# Side-chain substitutions in a minibinder against a Paenibacillaceae antirepressor-domain protein

A phenylalanine on a helix near the end of the target chain lay among side chains from all three helices of a 94-residue minibinder. The target was an antirepressor protein C-terminal domain-containing protein from Paenibacillaceae, possibly represented here by a single domain. All structures and effects on binding were computed rather than measured.

Target sequence: MVQNKRERLRMKLLDELYQFHVSEKGKQAIFPLNLININPEKWFALEYLAEKELIRLRKQDGHYVAKITSYGIKQMNNSKLYKKQLIRFSTIATNGI

Starting binder sequence: HKLSKKEKKAALKAAKKSLRKNLRGLEKKIGFNYDKEVAQSAAKLISMTEKEISKLKKKGISDSDLSELESARSDFQSSMQELEANYAAEEAEQ

Predicted complex (target, then binder):
């Protein structure tokens, strides 16, 4: 239960940083320095993604700045391909009359 | 025993409902990393779908009635092969 919730949050955050990347110029997400106090689960999720090298997370100009890595982009592309084709298969395979 | 047209349609629907249950289980396993357990589950789903199609053909269900399901299975299998190739290429780079 807790593991699934944390995994979904990690997935959501990685996808958000992926969307920043695909919206041109590789935009970076900015987080407040007190994020661990405000939303500790989000902070730990970002730290996990950085430890797995899926994102870069660094302190800059009074904020935390996060950006998806090339490895993170590849992992998101593979996950999106799998999910897209599984959903398509599920829709077609279970389409009832 | 030969199945009526209505019975054949019901058999197809029942097979799809059975596959949906397994598909829902696999959808819940999707994380942001492709792994061996996900690969094995996908391979099992492909095999189960092939077996269901074979059973339906033996019951006299036409290729035209099965074409959408067969195409979906084939497309899914191709996508899994592409994903496997992507992971193999990534490992070679590392």
């Amino acid at each position: 239960m807790v593991q699934n919730k944390r995994e979904r949050l990690r997935m959501k955050l990685l996808d958000e940083l992926y969307q920043f990347h695909v919206s041109e110029k590789g935009k970076q997400a900015i987080f407040p320095l007190n994020l661990i106090n405000i939303n500790p689960e989000k902070w730990f999720a970002l730290e996990y993604l950085a430890e797995k090298e899926l994102i870069r997370l660094r302190k800059q100009d009074g904020h935390y700045v996060a950006k998806i890595t090339s490895y993170g982009i590849k992992q998101m592309n593979n996950s999106k391909l799998y999910k897209k084709q599984l959903i398509r298969f599920s829709t077609i395979a279970t389409n009832g009359i | 025993h030969k199945l009526s047209k209505k019975e054949k349609k019901a058999a197809l629907k029942a097979a799809k409902k059975s596959l949906r249950k397994n598909l829902r289980g696999l959808e819940k396993k999707i994380g942001f990393n492709y792994d061996k357990e996900v690969a094995q589950s996908a391979a099992k789903l492909i095999s189960m779908t092939e077996k269901e199609i074979s059973k339906l053909k033996k019951k006299g269900i036409s290729d035209s009635d099965l074409s959408e399901l067969e195409s979906a299975r084939s497309d899914f299998q191709s996508s899994m092969q592409e994903l496997e190739a992507n992971y193999a290429a990534e490992e070679a780079e590392q």

Every mutation was made in the binder, and each mutant was compared with the baseline, the best design up to that point.

## Arg73→Gly

Arg73→Gly left the ranking essentially unchanged. The arginine, in helix 3, only grazed target Phe89, as did the glycine, suggesting that the long side chain added little. The baseline was kept.

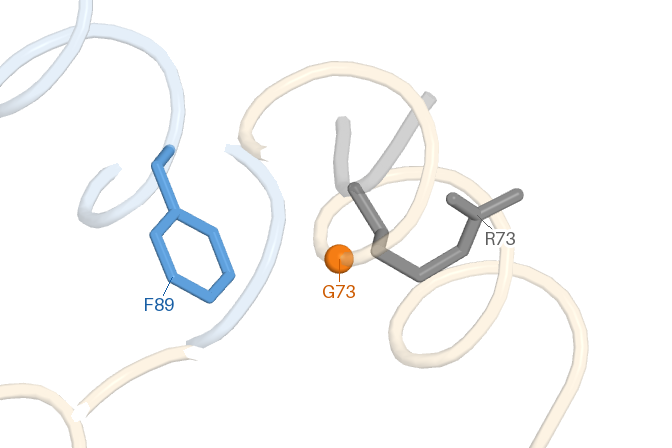
Arg73→Gly beside target Phe89, with the old side chain in gray, the new in orange and target residues in blue. Only one of the repeated predictions is pictured each time, with dashes for its possible hydrogen bonds; the text goes by what most predictions agree on, which may be fewer bonds.

## Leu23→Asn/Ala72→Met

The Leu23→Asn/Ala72→Met mutant ranked worse. Binder Leu23 had rested against target Phe89 and Ser90, and binder Ala72 against target Phe89 and Ile92. The mutant could not be placed reliably, so either a polar amide or added bulk may have disturbed this largely nonpolar patch.

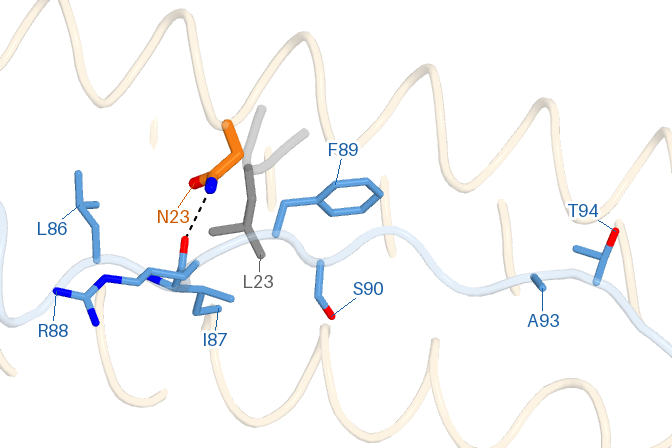
Leu23→Asn among target Leu86, Phe89, Ser90 and Ala93.

## Arg73→Gln/Leu83→Val

Arg73→Gln/Leu83→Val was computed to be unfavorable, and its binding geometry was uncertain. Leu83 in helix 3 had packed against target Asn78 and Tyr82. Since position 73 had tolerated glycine, the shorter reach of valine was the likelier cause, although it was not tested alone.

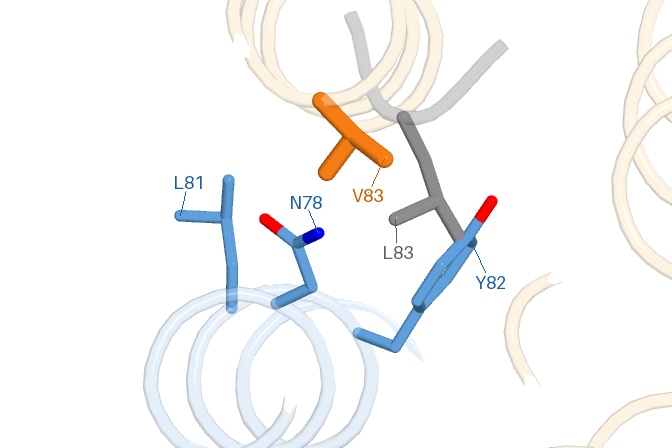
Leu83→Val with target Asn78, Leu81 and Tyr82.

## Arg73→Trp/Ser79→Lys

Combining Arg73→Trp with Ser79→Lys lowered the ranking. Binder Ser79 had nestled against target Gln85 and hydrogen-bonded to it. Lysine may have been too long for that arrangement, or tryptophan too bulky near target Phe89; no dependable structure distinguished these possibilities.

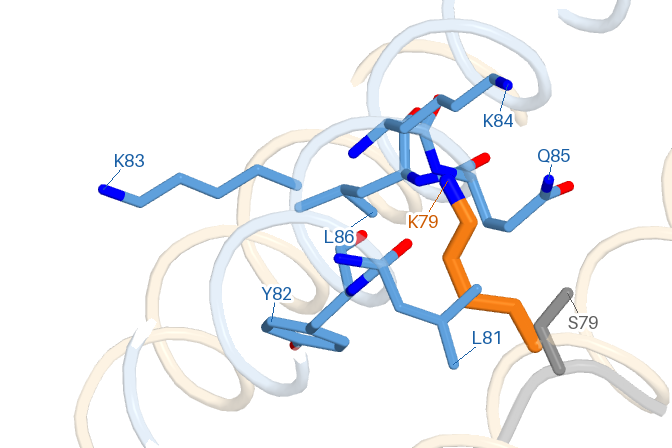
Ser79→Lys, overlaid on the earlier design's pose, near target Leu81, Tyr82 and Gln85.

## Phe76→Met

The single mutation Phe76→Met ranked worse. From helix 3, the ring had contacted target Tyr82, Gln85, Leu86 and Phe89. The mutant's placement was unresolved, but a flexible methionine probably filled this aromatic-lined space less well than a flat ring.

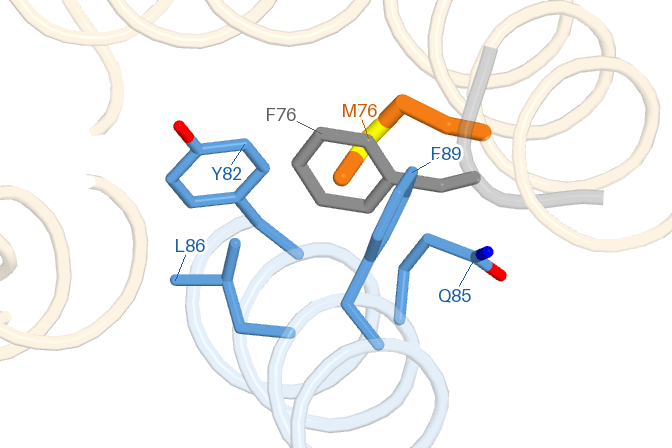
Phe76→Met amid target Tyr82, Gln85, Leu86 and Phe89.

## Leu69→Ser/Glu90→Ser

Leu69→Ser/Glu90→Ser ranked below the baseline and yielded no trustworthy pose. Binder Leu69 had covered target Ala93, while binder Glu90 had lain against target Lys74 and hydrogen-bonded to target Gln75 and Asn78. Shortening both side chains may have loosened helix 3 at either end.

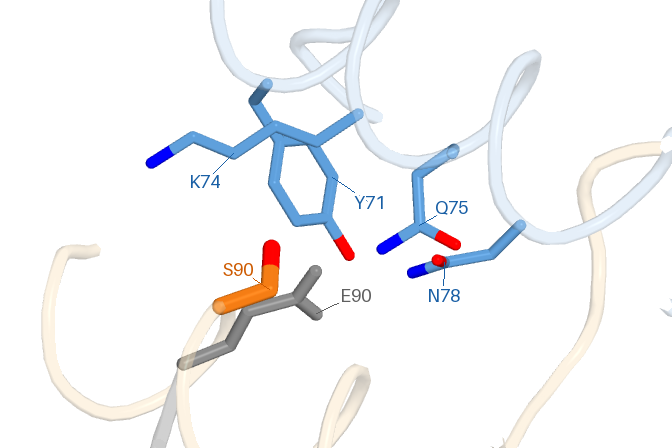
Glu90→Ser with target Tyr71, Lys74, Gln75 and Asn78.

## Lys16→Gly/Glu27→Leu

Lys16→Gly/Glu27→Leu was computed to be roughly neutral and was not retained. In helix 1, glycine gave up a hydrogen bond to the backbone of target Asn95, while leucine kept contact with target Leu86 but lost the bond to target Ser90. New packing of binder Leu12 and Leu69 against target Ile97 may have compensated.

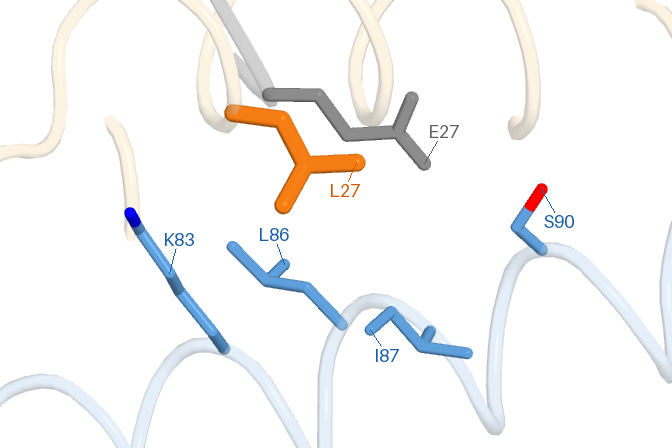
Glu27→Leu near target Lys83, Leu86, Ile87 and Ser90.

## Glu27→His/Glu93→Asp

The Glu27→His/Glu93→Asp mutant ranked about level with the baseline, which stayed in place. Binder Glu27 had hydrogen-bonded to target Ser90, and binder Glu93 had formed a salt bridge with target Lys74. Aspartate preserved the charge, but the pose was too uncertain to show whether the bridge survived.

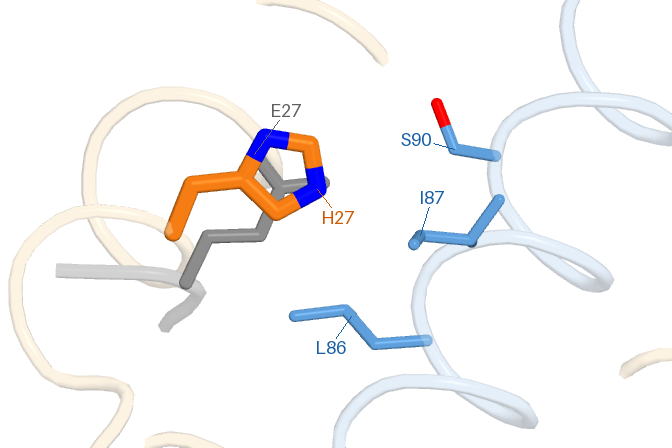
Glu27→His beside target Leu86, Ile87 and Ser90.

## Leu23→Phe/Glu82→Gln

Leu23→Phe/Glu82→Gln made little difference to the ranking and was set aside. Binder Leu23 had contacted target Phe89 and Ser90, and binder Glu82 had leaned on target Leu81. Keeping the first hydrophobic and the second similar in size plausibly sufficed, though no reliable structure confirmed this.

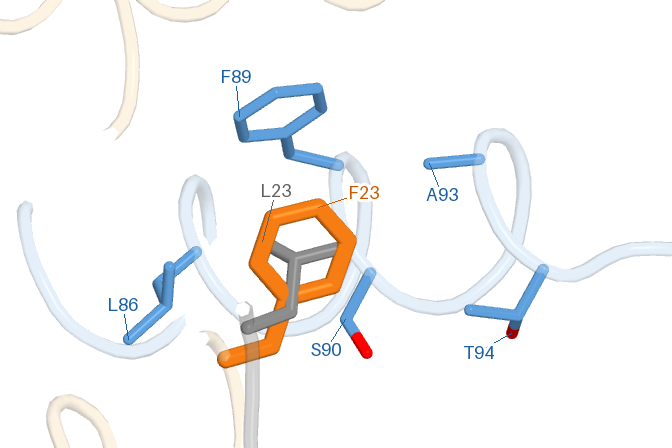
Leu23→Phe with target Leu86, Phe89, Ser90 and Ala93.

## Glu68→Lys

Glu68→Lys ranked better and became the baseline. The glutamate in helix 3 had packed against target Ile92, whereas lysine reached Gly96 in the target's terminal loop. Target Ile97 gained a backbone hydrogen bond from binder Lys16 and packing from binder Leu69, although binder Glu27 drew away from target Leu86. Closer engagement of the target's tail may explain the gain.

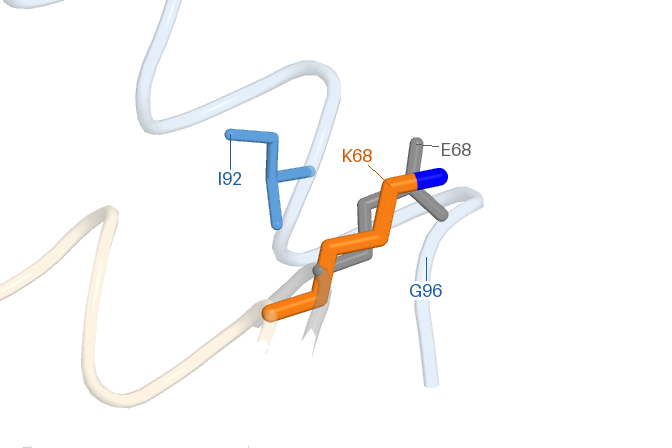
Glu68→Lys beside target Ile92 and Gly96.

## Leu12→Lys/Ile30→Arg

Leu12→Lys/Ile30→Arg was computed to be strongly unfavorable. Leu12 in helix 1 had touched target Ile97, and Ile30 in the following loop had packed against target Lys83 and Leu86. Both mutations put charge where nonpolar contacts had been, a likely penalty, but the mutant could not be positioned with confidence.

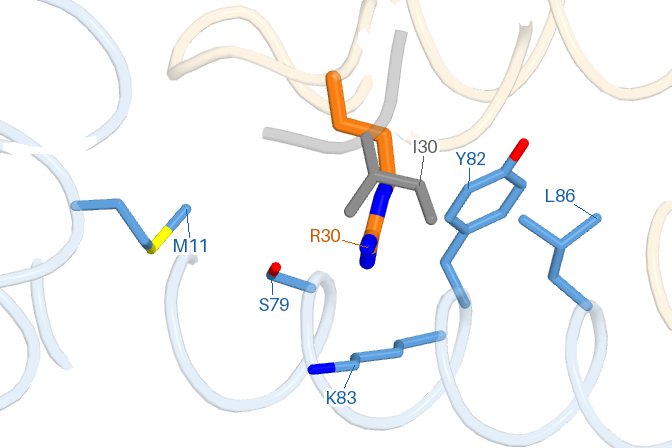
Ile30→Arg among target Met11, Tyr82, Lys83 and Leu86.

## Arg20→Gln/Gln94→Ile

With Arg20→Gln/Gln94→Ile, the design ranked worse. Binder Arg20 had lain along target Thr94, while the binder's terminal Gln94 only brushed target Glu53 and Tyr71. These modest contacts did not clearly explain the decline, and the new ones were uncertain.

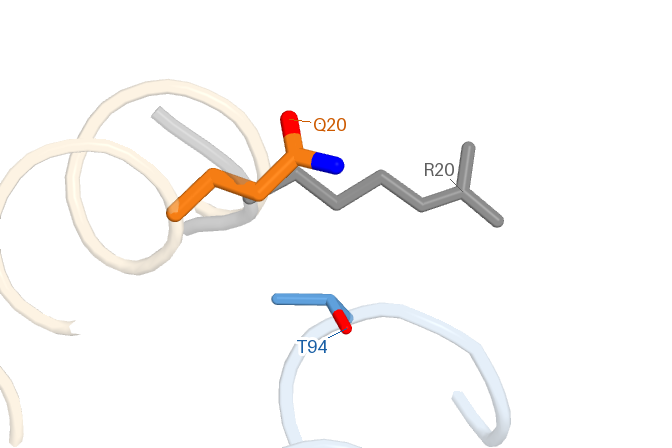
Arg20→Gln next to target Thr94.

## Asn33→Leu/Glu90→Ala

Asn33→Leu/Glu90→Ala ranked far better, and both mutations were carried forward. Asn33, in the binder loop, had lacked a stable partner; leucine packed against target Met11, Leu14 and Gln75. Alanine kept the contact of position 90 with target Lys74 and added target Tyr71. Hydrogen bonds also formed from binder Glu91 to that tyrosine and from the backbone of binder Tyr34 to target Ser79.

Burial of more nonpolar surface was a reasonable explanation, but neither mutation was examined alone, so the credit belonged to the pair.

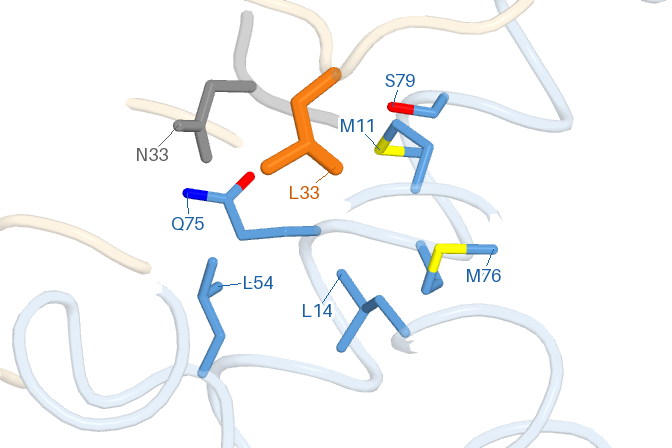
Asn33→Leu with target Met11, Leu14, Leu54 and Gln75.

## Thr49→Leu

Thr49→Leu ranked far worse than the new baseline. Both side chains packed against target Phe89 from helix 2, so the contacts did not account for the loss. The larger leucine may have fitted poorly between that ring and the binder's own helices.

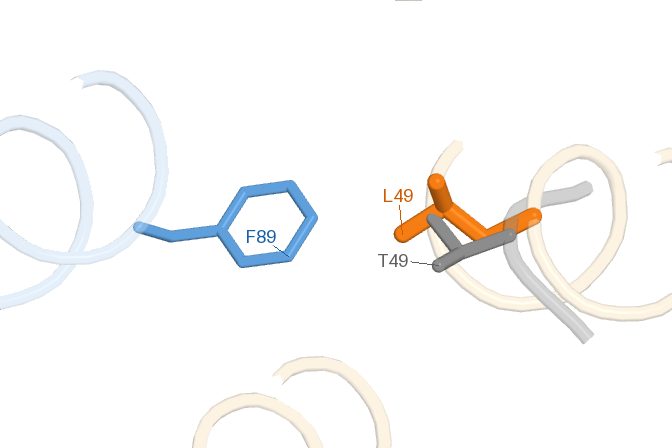
Thr49→Leu beside target Phe89.

## Leu45→Tyr/Glu91→Tyr

The computed effect of Leu45→Tyr/Glu91→Tyr was highly unfavorable. Leu45 in helix 2 had packed against target Phe89, but its replacement made no persistent contact. Binder Tyr91 merely skimmed target Tyr71, to which glutamate had hydrogen-bonded. The binder also lost contacts with target Leu14, Ser79 and Ser90, suggesting a disturbance beyond the mutated sites.

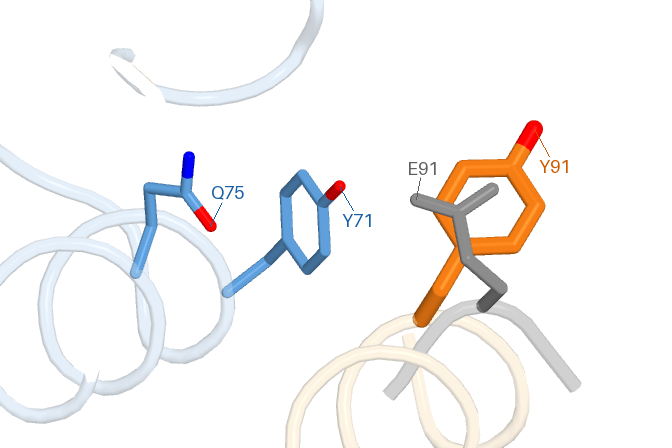
Glu91→Tyr with target Tyr71 and Gln75.

## Glu27→Ser

Glu27→Ser ranked about the same and was not adopted. Serine lost the hydrogen bond to target Ser90 and scarcely reached target Leu86, while binder Gln94 gained a bond to target Tyr71. Together with the leucine and histidine mutants, this suggested that the bond to Ser90 was dispensable.

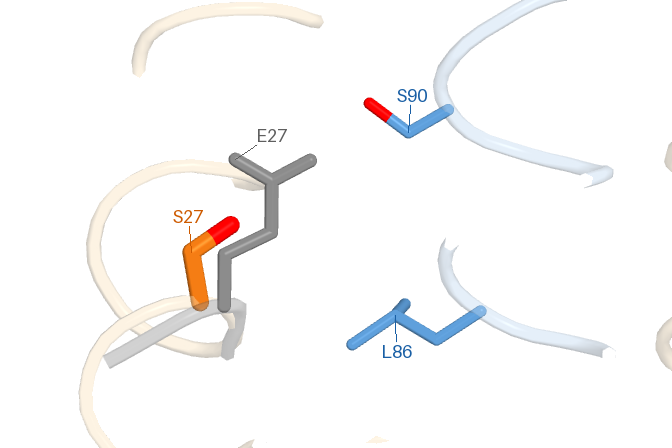
Glu27→Ser near target Leu86 and Ser90.

## Val38→Ile/Lys68→Glu

Val38→Ile/Lys68→Glu was computed to be favorable and became the baseline. Isoleucine in helix 2 kept valine's contact with target Tyr82. Lys68 by now only grazed target Ile92 and Gly96, and the restored glutamate settled against Ile92. Binder Lys13 gained packing with target Ile97, and binder Lys16 exchanged a hydrogen bond to the backbone of Ile97 for one to that of Ile92.

Because lysine had earlier ranked better, either the preference at position 68 depended on its surroundings or isoleucine outweighed the cost of the reversal.

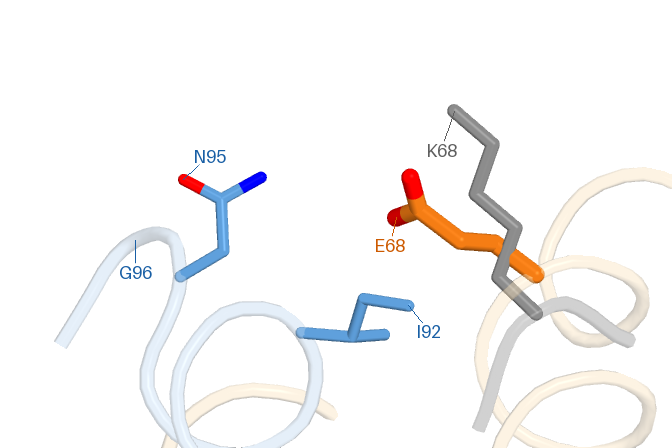
Lys68→Glu with target Ile92, Asn95 and Gly96.

## Leu23→Phe

On its own, Leu23→Phe left the ranking about level, and the baseline stood. The ring kept leucine's contacts with target Phe89 and Ser90 and extended to target Leu86 and Ala93, while binder Lys16 lost its bond to the backbone of target Ile92. Broader contact thus brought no clear predicted advantage.

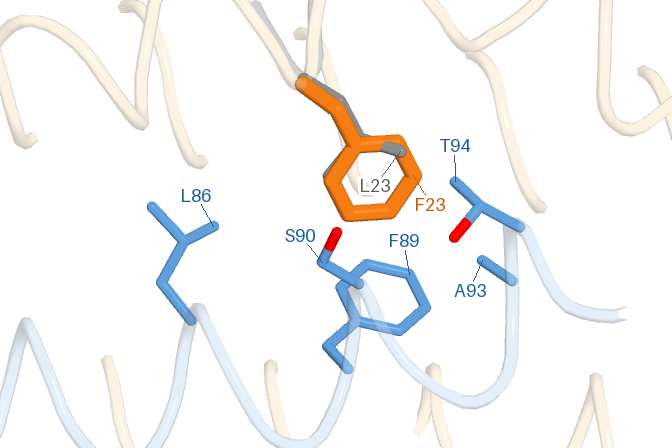
Leu23→Phe among target Leu86, Phe89, Ser90 and Ala93.

## Glu27→Asp/Ala72→Lys

The Glu27→Asp/Ala72→Lys mutant ranked far worse. Aspartate hardly reached target Leu86 and Ser90, both of which glutamate had engaged. Lysine lay against target Phe89 and Ile92, as alanine had, and binder Lys16 and Lys17 lost their packing with target Ile97. Given the tolerance of position 27, a long, charged side chain in alanine's nonpolar site was the more probable cause.

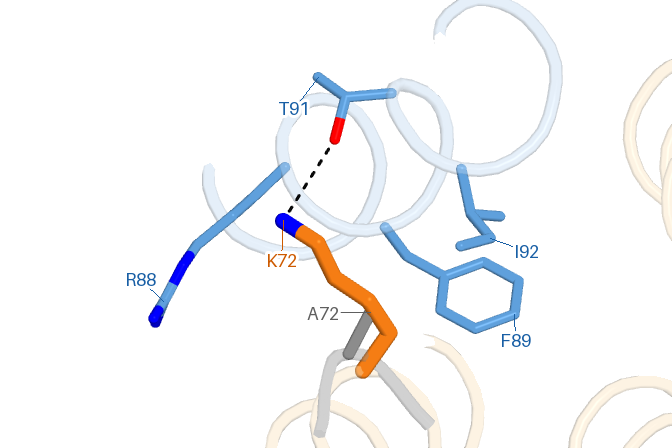
Ala72→Lys beside target Arg88, Phe89, Thr91 and Ile92.

## The resulting design and the target's preferences

The best design was the baseline established by Val38→Ile/Lys68→Glu. It differed from the start by Asn33→Leu/Val38→Ile/Glu90→Ala, ranked far better than the start, and had a confidently predicted interface.

Final binder sequence: HKLSKKEKKAALKAAKKSLRKNLRGLEKKIGFLYDKEIAQSAAKLISMTEKEISKLKKKGISDSDLSELESARSDFQSSMQELEANYAAAEAEQ

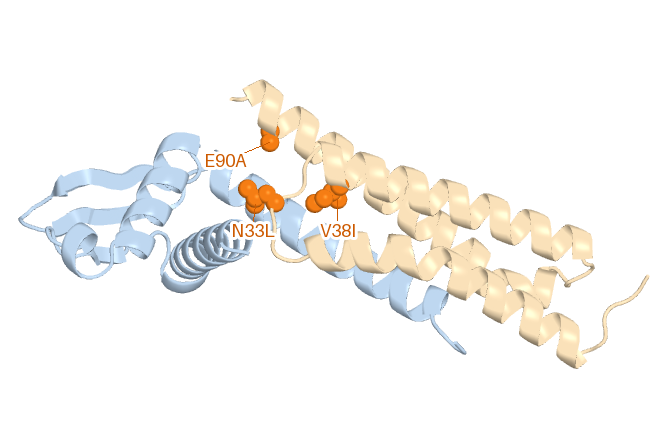
The whole final complex, with the target in pale blue, the binder in pale orange and side chains that differ from the start as orange spheres.

The predictions favored a closely fitted, mostly nonpolar enclosure for target Phe89. The binder supplied an aromatic ring at position 76, leucine at 45, compact threonine at 49, alanine at 72, and leucine or phenylalanine at 23. Binder Ile30, Ile38 and Leu83 extended this packing over the surface around target Tyr82 and Leu86. Also favored, as a pair, were a loop leucine at 33 facing target Met11 and Leu14 and a small alanine at 90 beside target Tyr71 and Lys74.

Polar binder positions varied more: 27 accepted several side chains, 73 tolerated glycine, and 68 showed no settled charge preference. The clearest substitutions to avoid were methionine at 76 and leucine at 49, each unfavorable alone. Less directly, the paired mutants argued against charge at 12, 30 or 72, added bulk at 45, 72 or 79, and shorter or more polar replacements for the leucines at 23, 69 and 83.